The target is translation initiation factor 4E (EIF-4E) from Blastocystis.

Target sequence: MSAEKSQLNSAWCLWYESRKEVAEEEEEWGTQQKKVTSFSTVEDFWRVYNNILPASKLEPNHMYHFFKEGIQPSWEDEANANGGCWRFGIRPAEHLFEEKWMTLLLSVLGETLDPTGNSVCGISMVMKQKGARIELWMKSAEDVAAIATVGRRLRQLNVVDKKEKLEFRKHMGDVMYVL

Starting minibinder: MKISISKEEFEEFIKRLRNYKLLLSSSEGFSKEEKRKLFRREIELIEPILEALGISVDEVEKEFFD

In silico complex, binder last:
């Protein structure tokens, strides 16, 4: 029985990336961003998410990106040219990792981190040996108010370990803010 | 701290909370209690705004969960 689907505020794309470097070679080997699929409803998101490897099970240097449709998860995209990201790690035990990651991801897709604006472009997660490195990508590194709002909400979500630095930096630039 | 928002901003925020709740409710990986806990976390992010409007976090949580 088909039911009407619940529209998200935006259409999103899931991307998968694996980064493997062959030793000694600095060519762009091992970096392959693949657009897995797009979705714009709650139901379609869960159909996608329930059929990919759980984030906690990704091998090191494998990545998921959830970005608004039309924005590539790359600083070369003009949508990200003047942007930046909040960066932090999630390193809890596996069960706590999934809770924190899901809390964060649902806030991104629900667009509650910048609840009256549209400053968030997407989120990247890179698996590491012990947990993940997170980048929450923002449209403009010059929008100080939005950056501050999102950063404070990230801390308030309790997804960033108190001992972890929450750093904002312009893409390909230096750290501009630390919370 | 006193926060002022427009009617349009508040309505947009409530719409986004509704979308978040739908995302959370459709999850198959969390218990009912875990879902309630996660949703409450989102409501708490706006507690200063709710207090300015005379609305408690408990009231919002109850309205969104039966």
């Amino acid at each position: 029985m088909s039911a009407e689907k619940s529209q998200l505020n935006s259409a999103w794309c899931l991307w998968y990336e694996s980064r493997k470097e062959v030793a000694e070679e600095e060519e762009e080997w091992g970096t392959q961003q693949k657009k897995v699929t797009s979705f714009s409803t709650v139901e379609d998101f869960w159909r996608v998410y329930n059929n990919i490897l759980p984030a906690s099970k990704l091998e090191p240097n494998h990545m998921y990106h959830f970005f608004k449709e039309g924005i590539q998860p790359s600083w070369e995209d003009e949508a990200n040219a003047n942007g930046g990201c909040w960066r932090f790690g999630i390193r809890p035990a596996e069960h706590l990792f999934e809770e924190k990651w899901m809390t964060l991801l649902l806030s991104v897709l629900g667009e509650t981190l910048d609840p009256t604006g549209n400053s968030v472009c997407g989120i990247s997660m890179v698996m590491k040996q012990k947990g993940a490195r997170i980048e929450l990508w923002m449209k403009s590194a010059e929008d100080v108010a939005a950056i501050a709002t999102v950063g404070r909400r990230l801390r308030q979500l309790n997804v960033v370990d108190k001992k972890e630095k929450l750093e904002f930096r312009k893409h390909m630039g230096d750290v501009m803010y630390v919370l | 701290m006193k926060i002022s928002i427009s009617k349009e901003e508040f309505e947009e925020f409530i719409k986004r909370l509704r979308n978040y709740k739908l995302l959370l409710s459709s999850s198959e990986g969390f218990s009912k209690e875990e879902k309630r806990k996660l949703f409450r976390r989102e409501i708490e992010l706006i507690e200063p705004i709710l207090e300015a409007l005379g609305i408690s976090v408990d009231e919002v949580e109850k309205e969104f969960f039966d």

All structures and effects on binding described here are computational predictions, not measurements.

Problem: Binder L23 nestles among target L8, V42, F45, L106 and L109, its backbone hydrogen-bonded to W46. Binder E28 has no steady partner. What does L23->R/E28->V do?

Solution: Predicted binding is far weaker, with no reliable placement of the binder. Burying a charge in this hydrophobic patch is the likely cause. The starting design remains the running best.

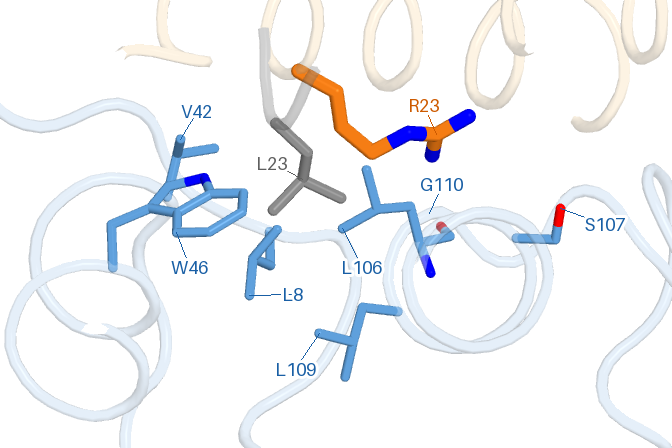
L23->R overlaid on the earlier pose, with the old side chain gray, the new orange, and target residues including V42, W46 and L109 blue. The close-ups each come from a single predicted structure, whose polar contacts are dashed; some don't hold up in repeat predictions, and the text doesn't count them.

Problem: Binder R16 hydrogen-bonds to target N118 and the backbone of E111, D114, P115 and G117. Binder E42 bonds to target S107 and T112. How does R16->Y/E42->S fare?

Solution: The calculation strongly disfavors it and finds no convincing complex. Tyrosine probably cannot reproduce arginine's fan of hydrogen bonds, though either substitution could contribute.

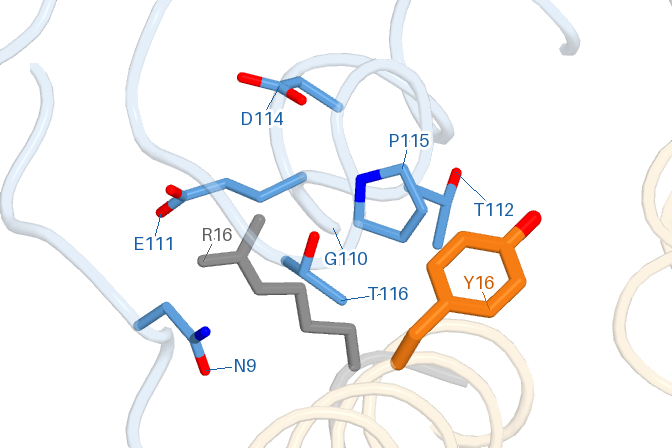
R16->Y overlaid on the earlier pose, near target E111, D114 and P115.

Problem: Binder L22 rests on target V42, while binder G29, in a loop, has no regular contact. What follows from L22->A/G29->I?

Solution: Predicted affinity increases, and this mutant becomes the running best. Alanine still meets target V42 and isoleucine reaches M102, although binder L38 eases off target T103. The added hydrophobic contact may explain the gain, but neither substitution is tested alone.

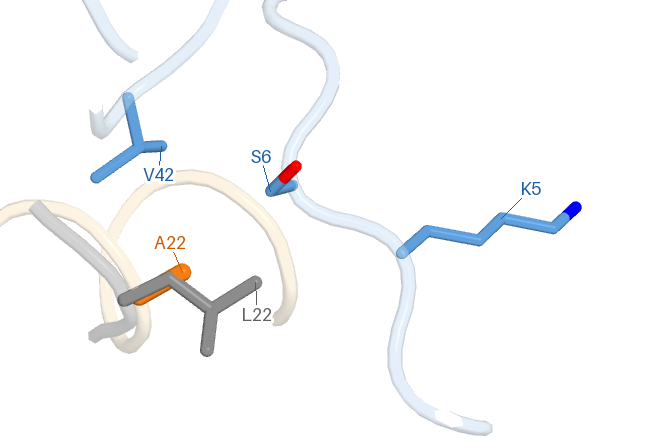
L22->A beside target K5, S6 and V42.

Problem: Binder R16 grips the target's E111 loop, and binder N19, L24 and S27 meet target N9, L106 and W46, respectively. What about R16->A/N19->H/L24->M/S27->T?

Solution: Predicted affinity decreases sharply from the running best. Histidine adds contacts with target Q7 and L8, and methionine and threonine keep the old partners, but alanine only touches T112. Losing arginine's hydrogen bonds probably dominates.

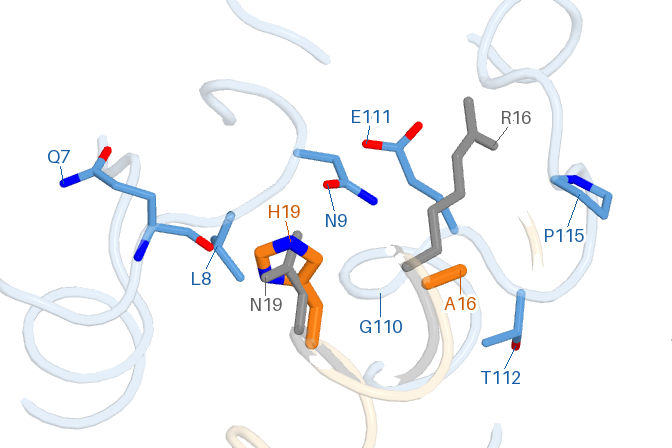
R16->A/N19->H with target Q7, N9, E111 and T112.

Problem: Binder K15 and L38 only graze target N9 and T103, respectively. How does K15->H/L38->T compare?

Solution: It is heavily disfavored by the calculation. Histidine still grazes target N9, threonine has no stable contact, and binder R16 and R41 lose contacts with target P115 and L157. The slight original contacts do not explain so large an effect; threonine may unsettle the second helix.

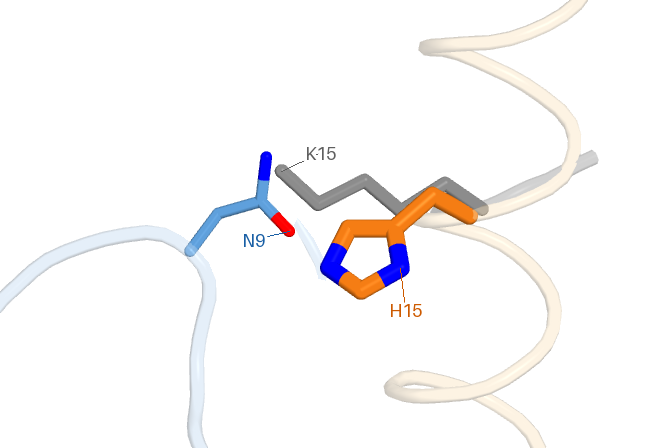
K15->H next to target N9.

Problem: Binder E9 touches target T116, binder E42 bonds to target S107, T112 and R153, and binder L45 lies against target R153 and Q156. Binder P48 has no partner. What comes of E9->K/E42->F/L45->F/P48->D?

Solution: Predicted binding is much weaker. The phenylalanines touch target T112 and Q156, lysine and aspartate engage nothing, and binder F13 and R16 stop packing against target P115. Added bulk may shift the helices.

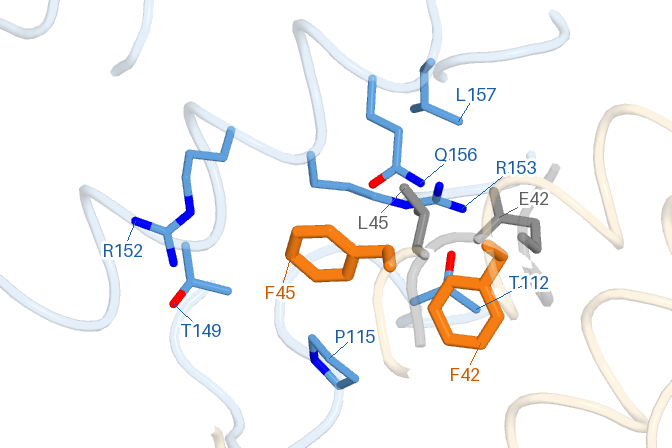
E42->F/L45->F among target T112, R153 and Q156.

Problem: Binder R16 holds the target's E111 loop, binder Y20 covers target L106, S107 and T112, and binder S26 and S27 meet target W46. What happens with R16->M/Y20->W/S26->D/S27->M?

Solution: The calculation strongly disfavors this mutant, leaving its position uncertain. Methionine cannot supply arginine's hydrogen bonds, a plausible cause, although the other substitutions may contribute.

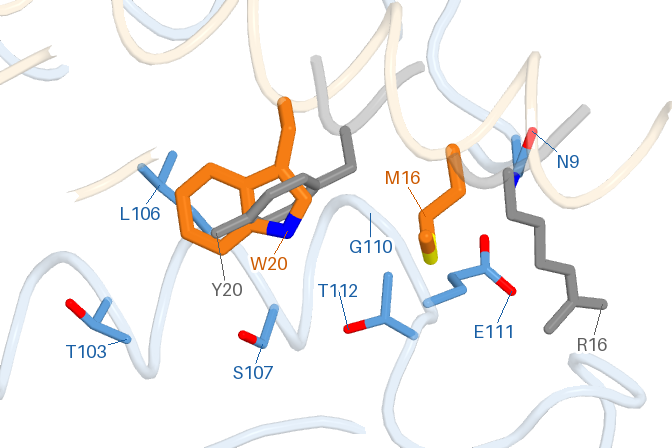
R16->M/Y20->W near target L106, E111 and T112.

Problem: Binder L23 fills the hydrophobic patch around target F45, and binder F30 leans on target E99 and M102. What is the effect of L23->W/F30->N?

Solution: Predicted affinity decreases steeply, and no dependable arrangement emerges. Tryptophan may be too large for the patch, while asparagine gives up an aromatic surface.

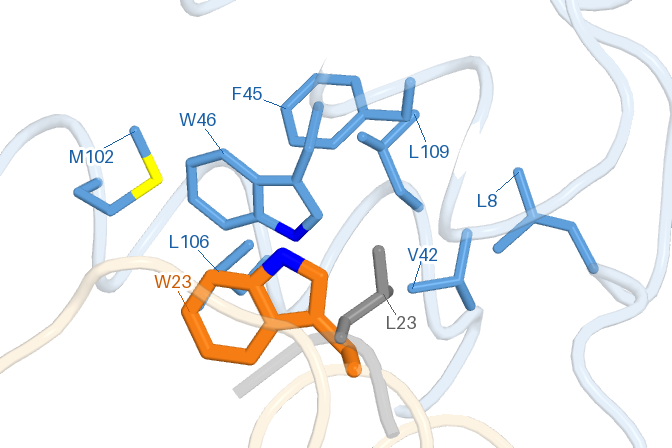
L23->W overlaid on the earlier pose, among target L8, F45, W46 and L106.

Problem: Binder S26 touches target W46, and binder L45 touches target R153 and Q156. Does S26->Q/L45->I change the prediction?

Solution: Predicted binding is about the same, so the running best stays. Glutamine adds contact with target V42 and a hydrogen bond to E43, while isoleucine keeps leucine's partners. The new bond may merely replace one with water.

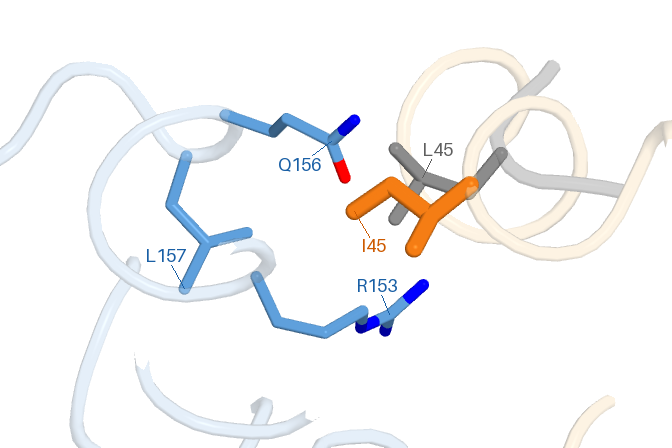
L45->I beside target R153, Q156 and L157.

Problem: Binder F13 and I29 contact target P115 and M102, respectively. Binder E34 sits near the like-charged target E99, and binder E42 bonds to target S107, T112 and R153. How does F13->P/I29->V/E34->A/E42->W fare?

Solution: Predicted binding is far weaker. Proline meets target T116, valine E99 and M102, and tryptophan T112, while alanine has no partner. Proline probably distorts the first helix, and tryptophan may crowd the interface.

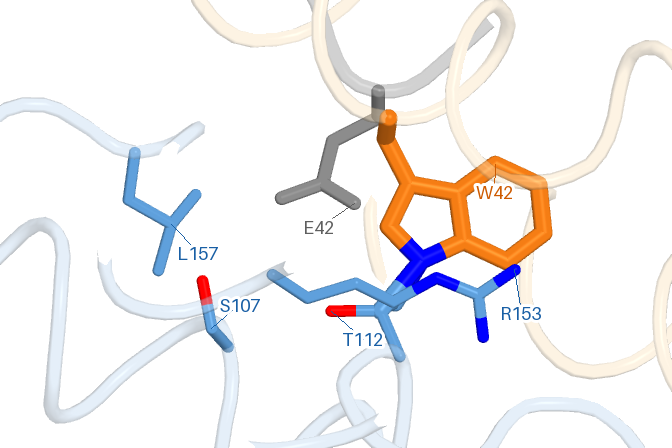
E42->W with target S107, T112 and R153.

Problem: Binder R41 hydrogen-bonds to the backbone of target L157, and binder L45 rests on target R153 and Q156. What does R41->I/L45->F do?

Solution: Predicted affinity hardly moves, and neither substitution is kept. Isoleucine only brushes the target, while phenylalanine settles against target P115, T149 and R153. New packing may offset the lost bond.

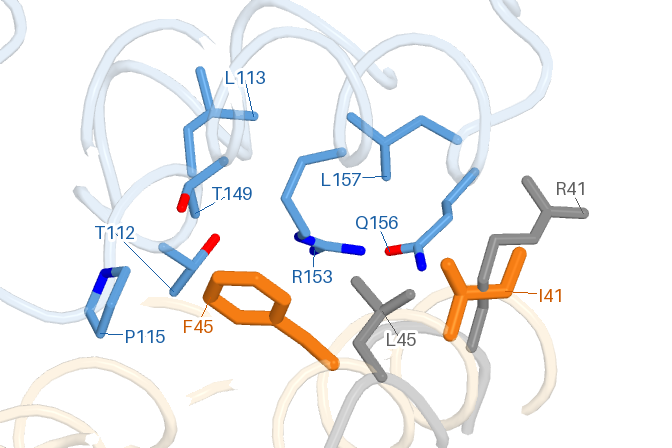
R41->I/L45->F near target P115, T149, R153 and L157.

Problem: Binder S26 lies against target W46, and binder F30 against target E99 and M102. What results from S26->E/F30->A?

Solution: The mutant is strongly disfavored by the calculation. Glutamate still touches target W46 but sits near the negative E43, and alanine loses the ring's contacts. Both repulsion and lost packing are plausible causes.

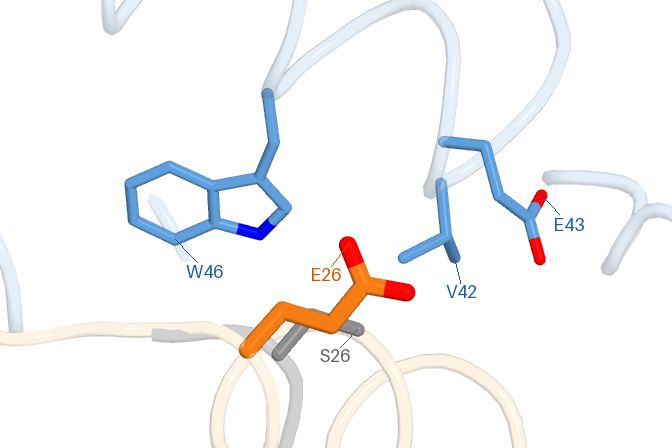
S26->E beside target V42, E43 and W46.

Problem: Binder I5 grazes target T116, binder S26 touches target W46, and binder E34 lies near target E99. Binder E42 bonds to target S107, T112 and R153. What about I5->L/S26->K/E34->Q/E42->A?

Solution: Predicted binding is stronger, making this the running best. Leucine reaches target P115, lysine spans V42, E43 and W46, glutamine skims E99, and alanine sits against T112. Better charge matching near target E43 and E99 may help, though no substitution is isolated. The polar bonds of binder E42 prove dispensable in this combination.

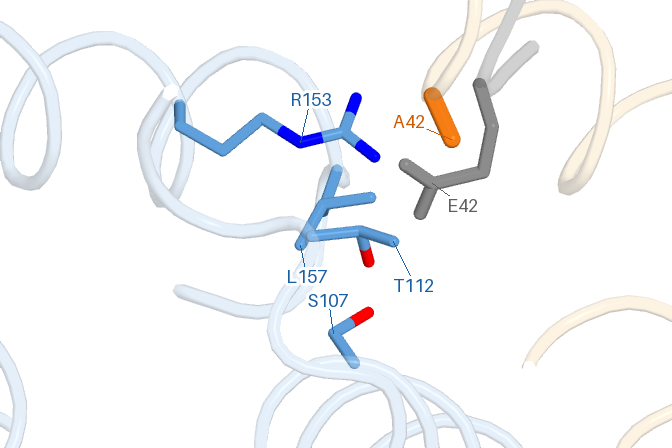
E42->A with target S107, T112 and R153.

Problem: Binder L23 occupies the patch around target F45, and binder L24 brushes target L106. The backbone of binder R41 bonds to target R153, and binder L45 now meets target D114 and P115. How does L23->Q/L24->F/R41->W/L45->I compare?

Solution: Predicted affinity decreases greatly, and the binder cannot be placed with confidence. Polar glutamine in the hydrophobic patch is the leading suspect, consistent with the other mutants that replace binder L23.

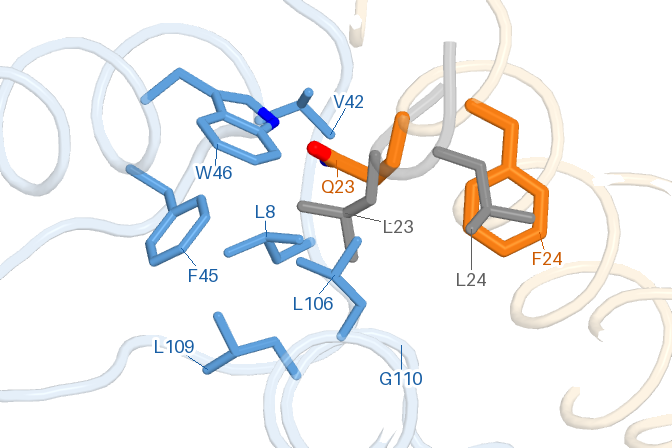
L23->Q/L24->F overlaid on the earlier pose, near target F45, W46 and L106.

Problem: Binder F13 rests on target P115, while binder I49, in the second helix, makes no lasting target contact. What follows from F13->Y/I49->Y?

Solution: The calculation favors the pair, which joins the running best. Binder Y13 touches target T112 as well as P115, and binder Y49 remains off the interface. Binder R41 and L45 gain contacts with target Q156 and L113, respectively, suggesting a subtle reseating of the helices.

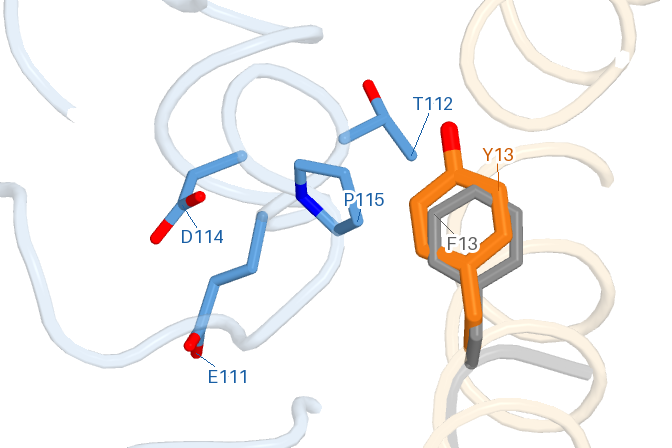
F13->Y near target T112 and P115.

Problem: Binder A22 touches target V42, and binder E44 just reaches target Q156. What happens with A22->R/E44->D?

Solution: Predicted binding is weaker. Arginine keeps target V42 and adds S6, while aspartate makes no steady contact. These contacts do not explain the decline; aspartate's lower helix propensity might.

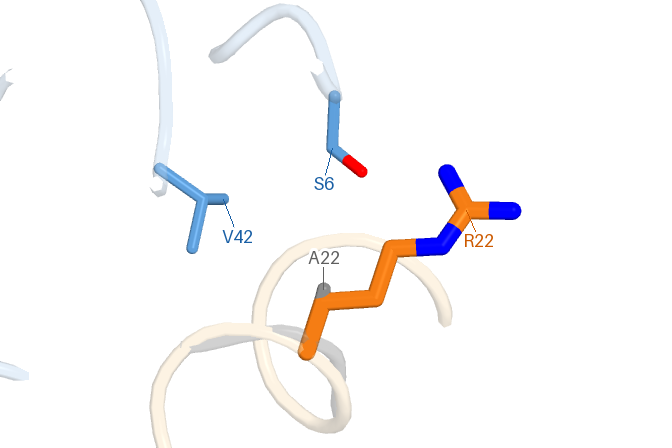
A22->R beside target S6 and V42.

Problem: Binder I3 has no partner, and binder Y13 meets target T112 and P115. Binder K26 spans target V42, E43 and W46, and binder I29 covers target E98, E99 and M102. What does I3->F/Y13->F/K26->N/I29->G do?

Solution: Predicted affinity decreases. Binder F3 finds no partner and F13 retains only target T112. Asparagine loses target E43, and glycine loses all of isoleucine's contacts. Together, these losses probably account for the result.

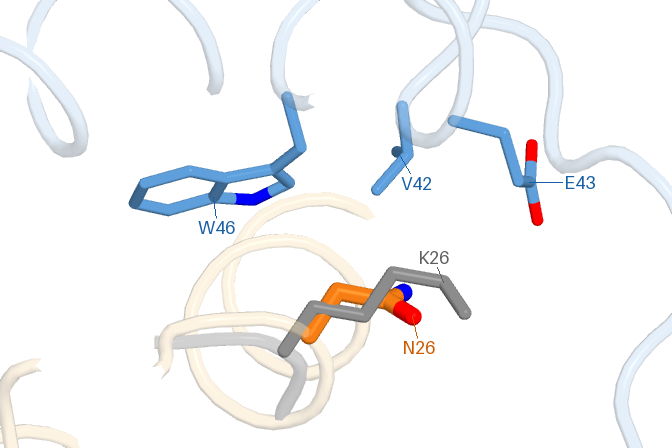
K26->N with target V42, E43 and W46.

Problem: Binder L5 lies against target P115 and T116, and binder K15 skims target N9. How does L5->V/K15->F fare?

Solution: Predicted binding is essentially unchanged, and the running best stands. Valine loses leucine's contacts while phenylalanine settles on target N9, so gains and losses may cancel.

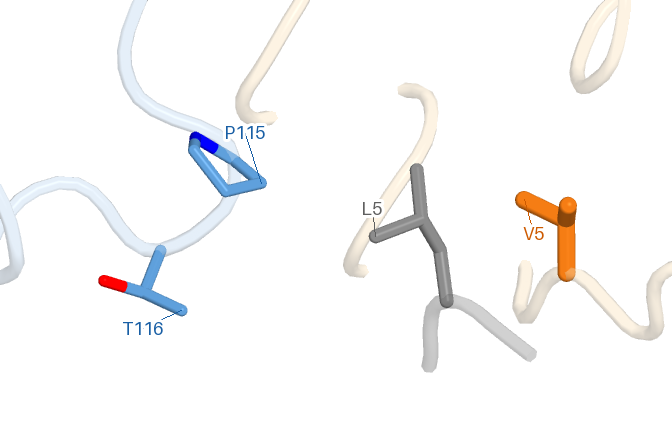
L5->V near target P115 and T116.

The overall best design carries I5->L/F13->Y/L22->A/S26->K/G29->I/E34->Q/E42->A/I49->Y, and its predicted binding is far stronger than that of the start.

Final sequence: MKISLSKEEFEEYIKRLRNYKALLSKSEIFSKEQKRKLFRRAIELIEPYLEALGISVDEVEKEFFD

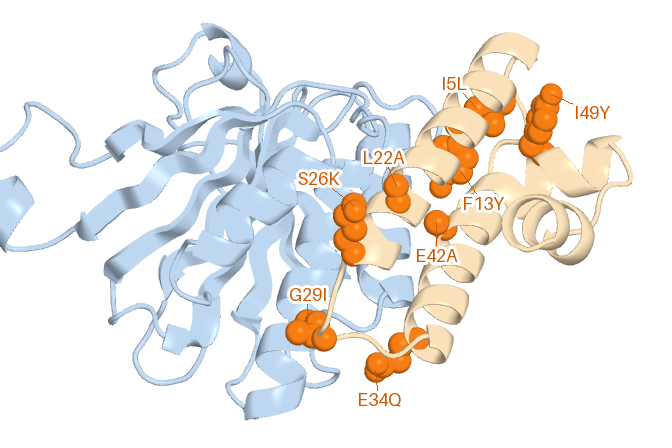
The final complex, with the target pale blue, the binder pale orange and side chains that differ from the start as orange spheres.

The predictions favor two apparent anchors on the binder's first helix: L23 in the hydrophobic patch of target L8, V42, F45 and L109, and R16 hydrogen-bonding to the backbone of the target's E111 loop. Every mutant replacing either is strongly disfavored, although each also carries other substitutions.

Around these anchors, the calculations favor hydrophobic binder residues at 29 and 30 against target M102, an aromatic at 13 near target P115, and a small alanine at 42 against target T112. Lysine at binder position 26 and neutral glutamine at 34 appear to suit the acidic target E43 and E99, while binder positions 41 and 45 tolerate some hydrophobic exchanges. The predictions argue against polar or oversized side chains at binder position 23, acids at 26, bulky aromatics at 42, and proline within the first helix.